How do you cover a hydrophobic patch that is hemmed in by positive charge? That was the problem posed by this site on an SseB protein N-terminal domain-containing protein from Ponticaulis, where leucines lay among lysines and arginines on a mostly helical surface.

Here is the target: MEQLVSVFIPQNQLETDLQAAQADPENFGAFLKKFLLAEVYVPSVTDVEKDPESFRPVLYDKKGEPLMIVFTSKDRAKAVAHIGQFGMPLRVATLVKRMPPGTGLFVNPGESVSFNMSAEGLRRLGQGFY

And here is the starting minibinder, 94 residues long: MKEIKSREELNKYIERIKKVLEKKYGNVEVVSDDEFAAIFDEKDNPLGMLDLNEPADASQFGDYVVNFEKEGDKFFLSMIDKETGEDITDLLDE

Modelled complex:
Amino acid sequence: MEQLVSVFIPQNQLETDLQAAQADPENFGAFLKKFLLAEVYVPSVTDVEKDPESFRPVLYDKKGEPLMIVFTSKDRAKAVAHIGQFGMPLRVATLVKRMPPGTGLFVNPGESVSFNMSAEGLRRLGQGFY
Amino acid sequence: MKEIKSREELNKYIERIKKVLEKKYGNVEVVSDDEFAAIFDEKDNPLGMLDLNEPADASQFGDYVVNFEKEGDKFFLSMIDKETGEDITDLLDE
Repeated sequence: MEQLVSVFIPQNQLETDLQAAQADPENFGAFLKKFLLAEVYVPSVTDVEKDPESFRPVLYDKKGEPLMIVFTSKDRAKAVAHIGQFGMPLRVATLVKRMPPGTGLFVNPGESVSFNMSAEGLRRLGQGFY
Repeated sequence: MKEIKSREELNKYIERIKKVLEKKYGNVEVVSDDEFAAIFDEKDNPLGMLDLNEPADASQFGDYVVNFEKEGDKFFLSMIDKETGEDITDLLDE
């Protein structure tokens, strides 16, 4: 089996903050405040450079719960390039404001520094918009 | 609604909203940039958020509602206490 899960080397401040938050779970709430205003790269099945309104995110099925796949930097998105060749940067606040109910989030699938959030957790994070 | 003539004046009203929320929720934190202003309670839960470029008609700020609009370079804001139904916008003027 593949043993290439290598050391995660942060490439930006969001990644540094996430790595630190995983080492100290009591600080994850503080991380989420920074995450809400951060920018992530969102891979898309469709060519969003030609038609941004056609945006169609790559979804991961977690036991029947759809999770939108996002990455803390563009280069990490190569993990899903075979199904999401395109993509765009989005503010997490914009994503939370516009996501349909019932969809969660999977940040950095394939990396040792990653997390997911249920649709309920994501709704709580965005509750100020409602 | 209160007419707000600039982003600088809007920032002052955001701080005044923070002070109203602090009377009910304890310490709160404002985190903002040129697109969003977000307010969190002392447990890091979101209390409210404003989209400064594409405002919603109404946003929940805990037990308050903040109505927020943008027209050109001007903003319009009011604040309602949900428990009493009272418009408390004038409290933001000190």

Every structure was predicted and every effect came from comparing modelled interfaces, so nothing here was measured.

The binder began with its strands against the site. Its F36, F40 and M49 covered a surface including target L36 and A93, while its acidic side chains paired with target K33, R91, K97 and R98. Each design was made from the best one so far, which I will call the parent.

## Design 1: A38Y, S59A, V65I

We begin with A38Y, S59A and V65I, which together ranked lower than the start. These strand positions had offered little direct contact, just a graze between binder S59 and target G128. The variant had no reliable placement, so the contacts could not explain the loss.

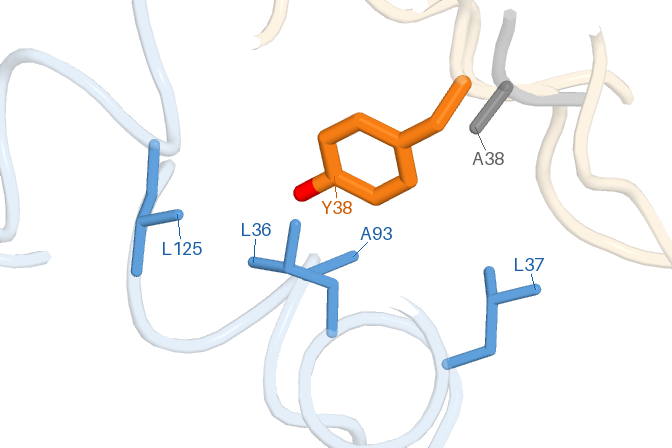
A38Y near target L36, L37, A93 and L125, with the old side chain gray, the new one orange and target residues blue. These views use one predicted model apiece and draw its polar contacts as dashes; the text follows the consensus of the predictions, so the two can differ.

## Design 2: E54D, Q60G, F61L

Combining E54D, Q60G and F61L brought a large predicted gain, and this design became the parent. The binder shifted on the target. Its loop position 54 let go of target K97 and R98, and position 60, on the fourth strand, traded packing against target Y130 for a backbone-to-backbone hydrogen bond with target Q127. Binder position 61 had no lasting contact before or after. Glycine may have let the backbones approach, but no single substitution can take the credit.

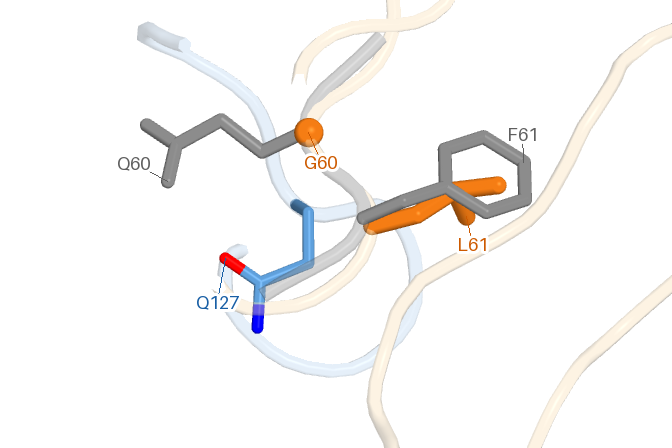
Q60G and F61L near target Q127, with the old binder laid onto the new pose.

## Design 3: A38Y

On its own, A38Y made the new parent far less likely to bind, by the model. The alanine, on the second strand, had only brushed target L36, whereas tyrosine pressed against target L36 and A93. But binder M49 lost its backbone hydrogen bond to target K97, suggesting that the ring displaced its neighbors.

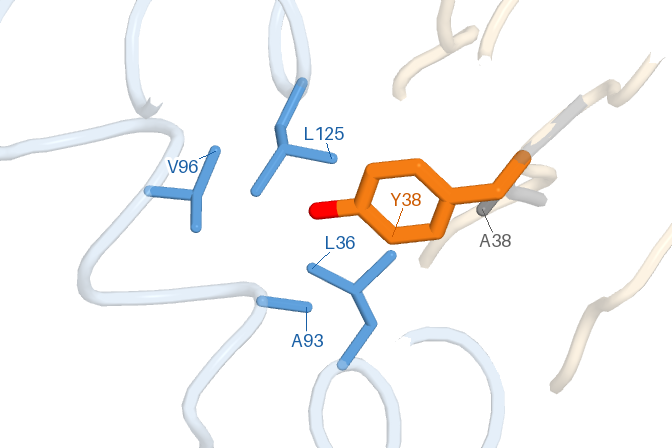
A38Y among target L36, A93, V96 and L125.

## Design 4: S32Q, D54E, S59A

Predicted affinity fell sharply with S32Q, D54E and S59A, and no dependable complex emerged. In the parent, S32 had skimmed target L37, D54 had no regular partner, and S59 had hydrogen-bonded to target K97. Alanine lacks serine's hydroxyl, a plausible cost, though it was not isolated here.

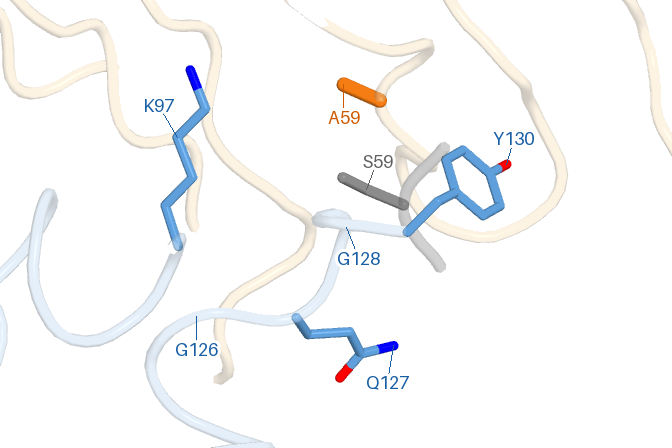
S59A with target K97, G126, Q127, G128 and Y130.

## Design 5: G60K

What about G60K? It ranked far below the parent. The binder's glycine had bonded to the backbone of target Q127, but lysine hardly reached that residue. With glutamine also lacking this bond at the start, the likely lesson was that a long side chain obstructed the approach.

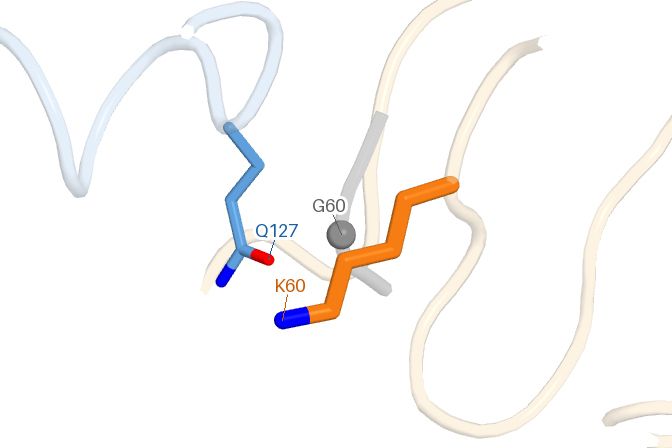
G60K beside target Q127.

## Design 6: L47S

With L47S, the modelled interaction got much weaker. This leucine, on the binder's third strand, had made a backbone hydrogen bond to target Q127. Serine lost it and merely grazed target R124, G128 and F129. Perhaps the leucine side chain had held the strand in position for that bond.

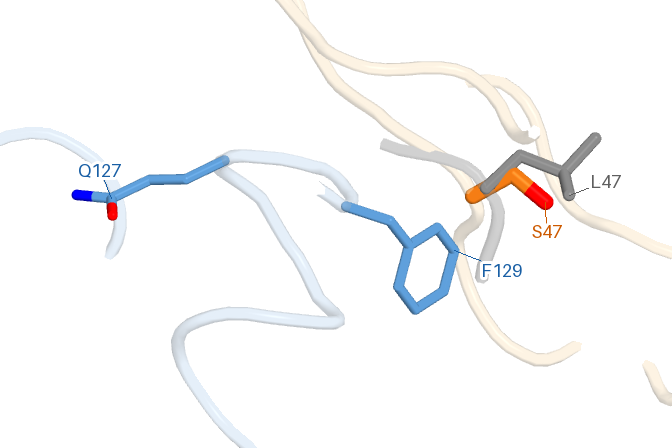
L47S near target Q127 and F129.

## Design 7: M49I

M49I produced a predicted loss. Like methionine, isoleucine sat against target L36, A93, V96 and K97 and kept the backbone hydrogen bond to that lysine, so the local contacts explained little. Binder P46 did leave target R124, possibly because the branched side chain nudged the third strand.

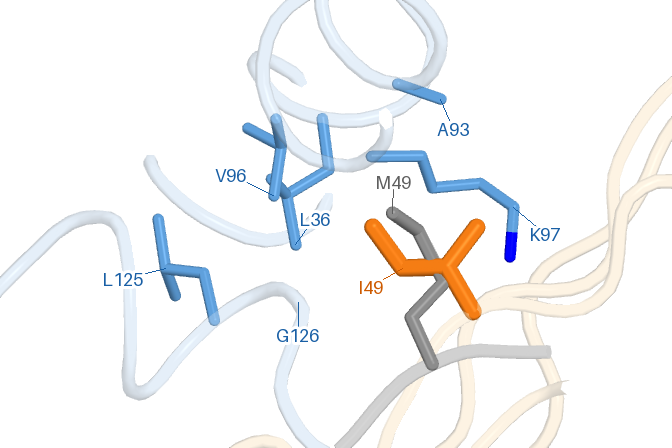
M49I among target L36, A93, V96, K97, L125 and G126.

## Design 8: V31I, D44N, S59G

Next came V31I, D44N and S59G, which ranked far lower and left the complex uncertain. Binder V31 had rested on target K33 and L37, loop residue D44 had formed a salt bridge with that lysine, and binder S59 had bonded to target K97. Losing the charge or the hydroxyl could have mattered, as could the added bulk.

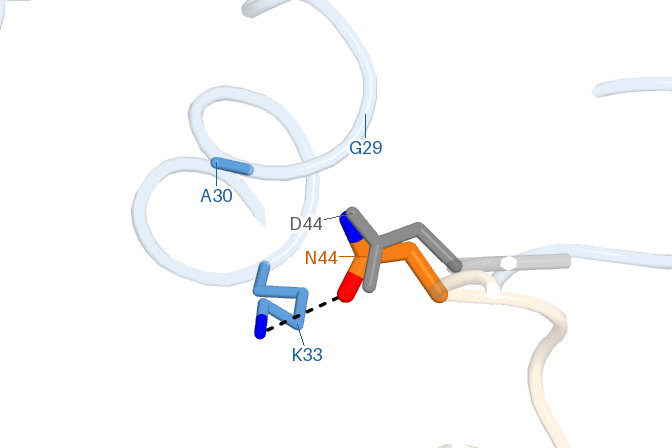
D44N beside target G29, A30 and K33.

## Design 9: G48N

The model made G48N far less likely to bind. This glycine, on the binder's third strand, had lain lightly along target R124 through Q127. The variant could not be placed reliably, but I would infer that there was little room for a side chain. Light contact need not mean free space.

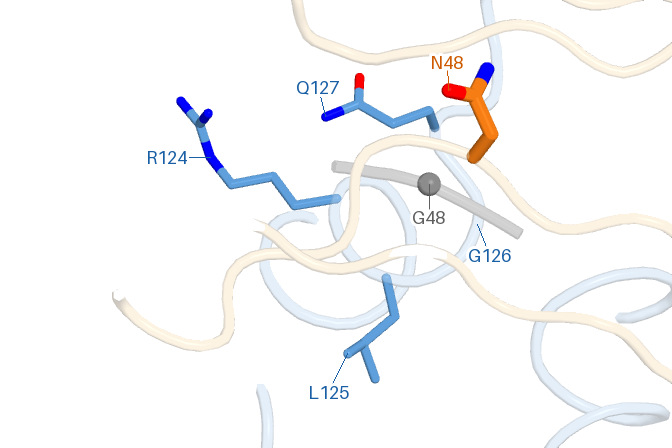
G48N laid onto the parent's pose, near target R124, L125, G126 and Q127.

## Design 10: V31F

V31F caused a steep fall in predicted affinity. From the first strand, valine had touched both target K33 and L37. Phenylalanine kept only the lysine, and binder E29 stopped packing there. The larger hydrophobic group apparently fitted this surface less well.

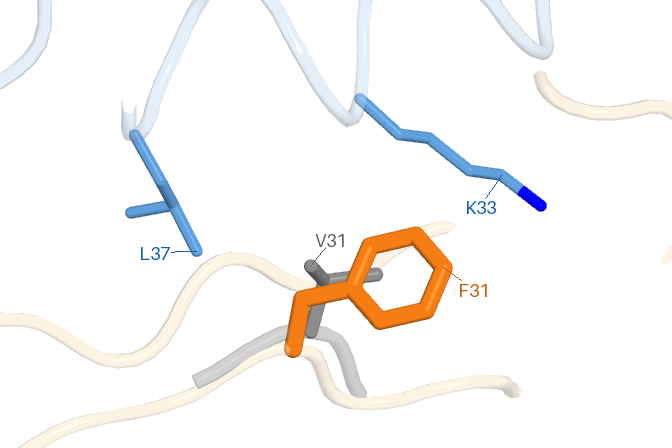
V31F with target K33 and L37.

## Design 11: S59D

The modelled interaction weakened greatly with S59D. On the fourth strand, the hydrogen bond to target K97 became a salt bridge, which sounds attractive. Yet binder E29 and V31 lost their packing against target K33, and binder F36 left target R91. The new pair may have come at the expense of the wider fit.

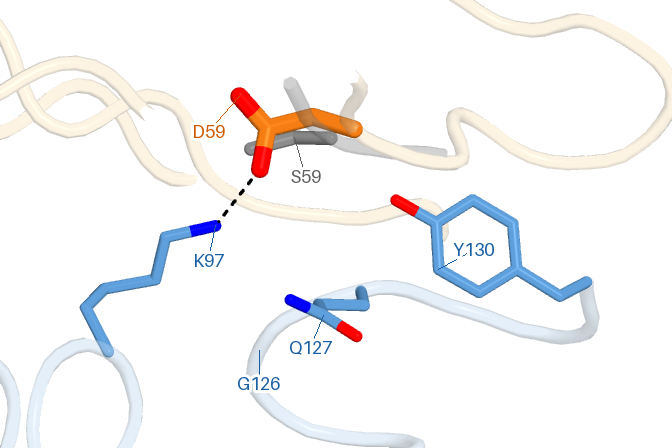
S59D near target K97, G126, Q127 and Y130.

## Design 12: D33F, D44W, L61H

Together, D33F, D44W and L61H gave a large predicted loss, with no trustworthy arrangement to inspect. Binder D33 and D44 had paired with target R91 and K33, respectively, while binder L61 had no consistent contact. Aromatic rings cannot replace those salt bridges, which probably contributed.

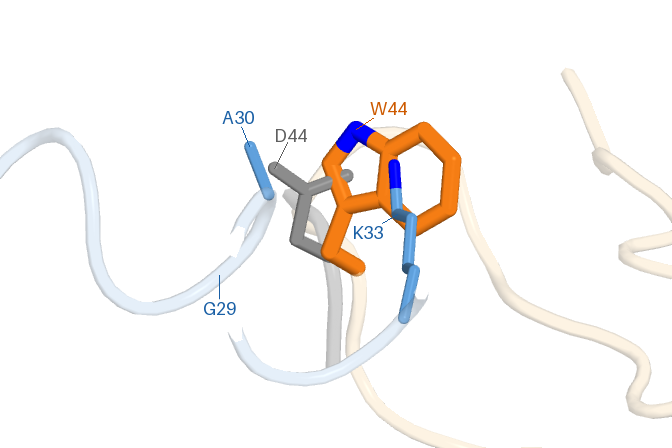
D44W laid onto the parent's pose, beside target G29, A30 and K33.

## Design 13: D33N, P46Q, D51E

The design carrying D33N, P46Q and D51E also ranked far lower. In the parent, D33 and D51 had made salt bridges with target R91 and R98, and the loop proline had nestled against target R124 and L125. The new geometry was unresolved, so I cannot separate lost charge, a looser loop and a longer acid.

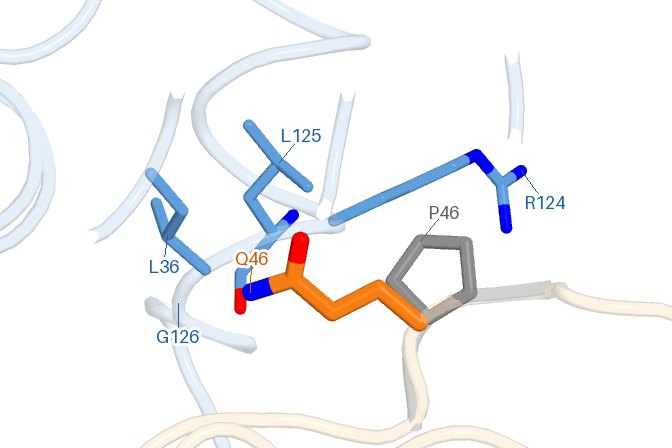
P46Q laid onto the parent's pose, with target L36, R124, L125 and G126.

## Design 14: S32F, G48Y, V65F

Predicted affinity dropped steeply with S32F, G48Y and V65F, and the binder found no convincing position. Its S32 had been near target L37, its G48 alongside target R124 through Q127, and its V65 against target Y130. Crowding at binder position 48 would agree with G48N, although any of the rings might have interfered.

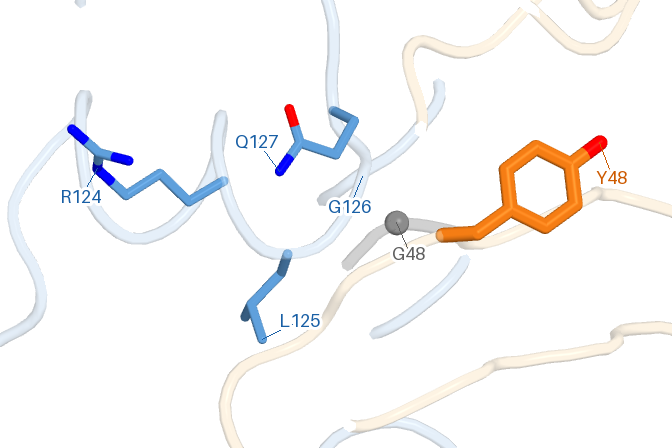
G48Y laid onto the parent's pose, near target R124, L125, G126 and Q127.

## Design 15: M49A

M49A left the binder much less likely to bind, by the model. Alanine gave up methionine's contacts with target L36, A93, V96 and K97, instead touching target F129 and bonding to the backbone of target Q127. Since isoleucine had cost less, hydrophobic bulk seemed important here, with methionine's flexible shape the best of those tried.

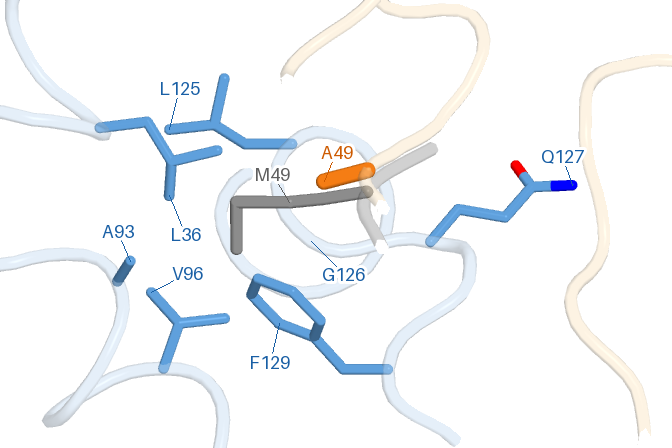
M49A among target L36, A93, V96, L125, G126, Q127 and F129.

## Design 16: D57T

D57T brought a heavy predicted loss. The loop aspartate had formed a salt bridge with target K97, which neutral threonine scarcely touched. Binder M49 also lost its packing and backbone hydrogen bond there, so the acid may have held the lysine in place for other partners.

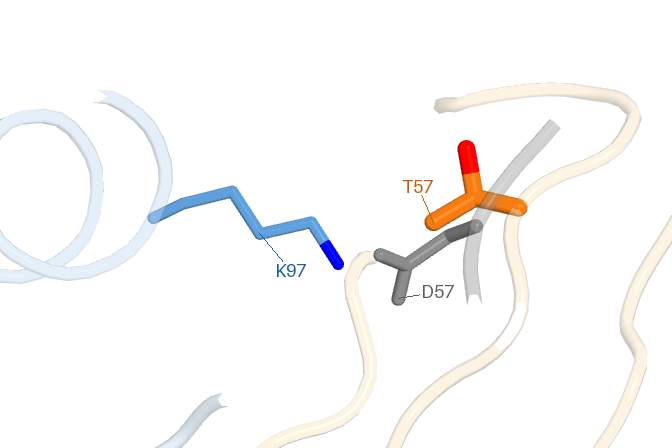
D57T beside target K97.

## Design 17: D51M

With D51M, predicted affinity rose, and the substitution was carried forward. Methionine, on the third strand, kept aspartate's packing against target K97 but gave up the salt bridge to target R98. Elsewhere, binder F36 exchanged target R91 and T94 for target L36 and L37. A lysine has a long hydrocarbon stem, which methionine may have suited better, though the repacking could also have helped.

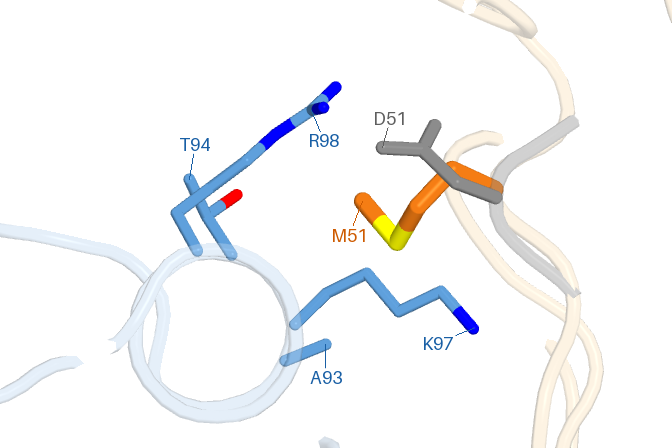
D51M near target A93, T94, K97 and R98.

## Design 18: F40M, G48A, D54N

Against this new parent, F40M, G48A and D54N made the modelled interaction far weaker, with no credible placement. Binder F40 had covered target K33, L36 and L125, and binder D54 had by now formed a salt bridge and a backbone hydrogen bond with target R98. Removing the ring, neutralizing the acid or adding a methyl near target L125 could each have hurt.

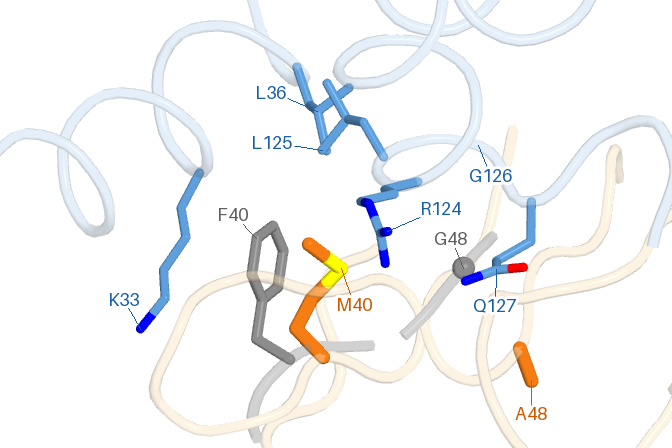
F40M and G48A laid onto the parent's pose, with target K33, L36, R124, L125, G126 and Q127.

## Design 19: D54E

D54E ranked about level with the parent and was not kept. Glutamate only brushed target R98, losing aspartate's salt bridge and backbone hydrogen bond, while binder M49 regained packing against target K97. Those changes may have balanced, or the loop's bonds may have contributed little.

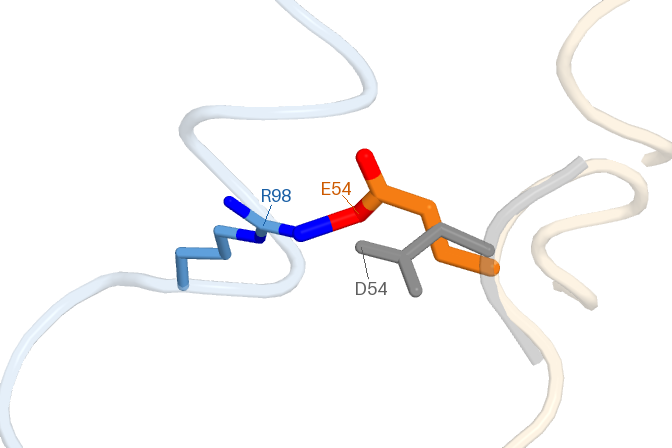
D54E beside target R98.

## What the predictions favored

The best overall was design 17, which carried D51M, E54D, Q60G and F61L. It ranked far above the start, and its interface was predicted with confidence.

Here is its sequence: MKEIKSREELNKYIERIKKVLEKKYGNVEVVSDDEFAAIFDEKDNPLGMLMLNDPADASGLGDYVVNFEKEGDKFFLSMIDKETGEDITDLLDE

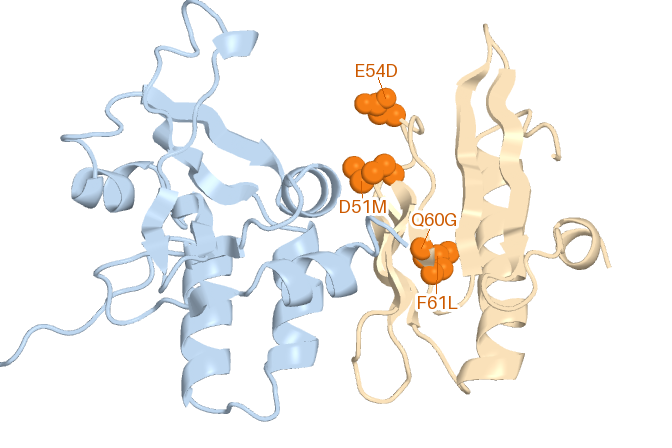
The whole final complex, with the target pale blue, the binder pale orange and side chains that differ from the start as orange spheres.

So what did this target want? The predictions favored a fitted hydrophobic center, with binder V31, F36, F40 and M49 covering target L36, L37, A93, V96 and L125. On the binder, that meant compact valine at 31, long, flexible methionine at 49, and methionine over aspartate at 51, beside target K97. The phenylalanines and the loop's P46 supplied packing too, though none was tested alone.

Around that center, the favored binder offered E29 and D44 to target K33, and D33 and E35 to target R91. Near target K97, the predictions preferred aspartate at binder position 57 but neutral serine at 59, while either acid served at 54. Along target R124 through Q127, they favored a close backbone approach, with glycine at binder positions 48 and 60 and leucine at 47.

What they argued against was adding side chains at those glycines, putting rings at binder positions 31 or 38, shrinking its M49, or accepting a new salt bridge at the cost of the surrounding packing.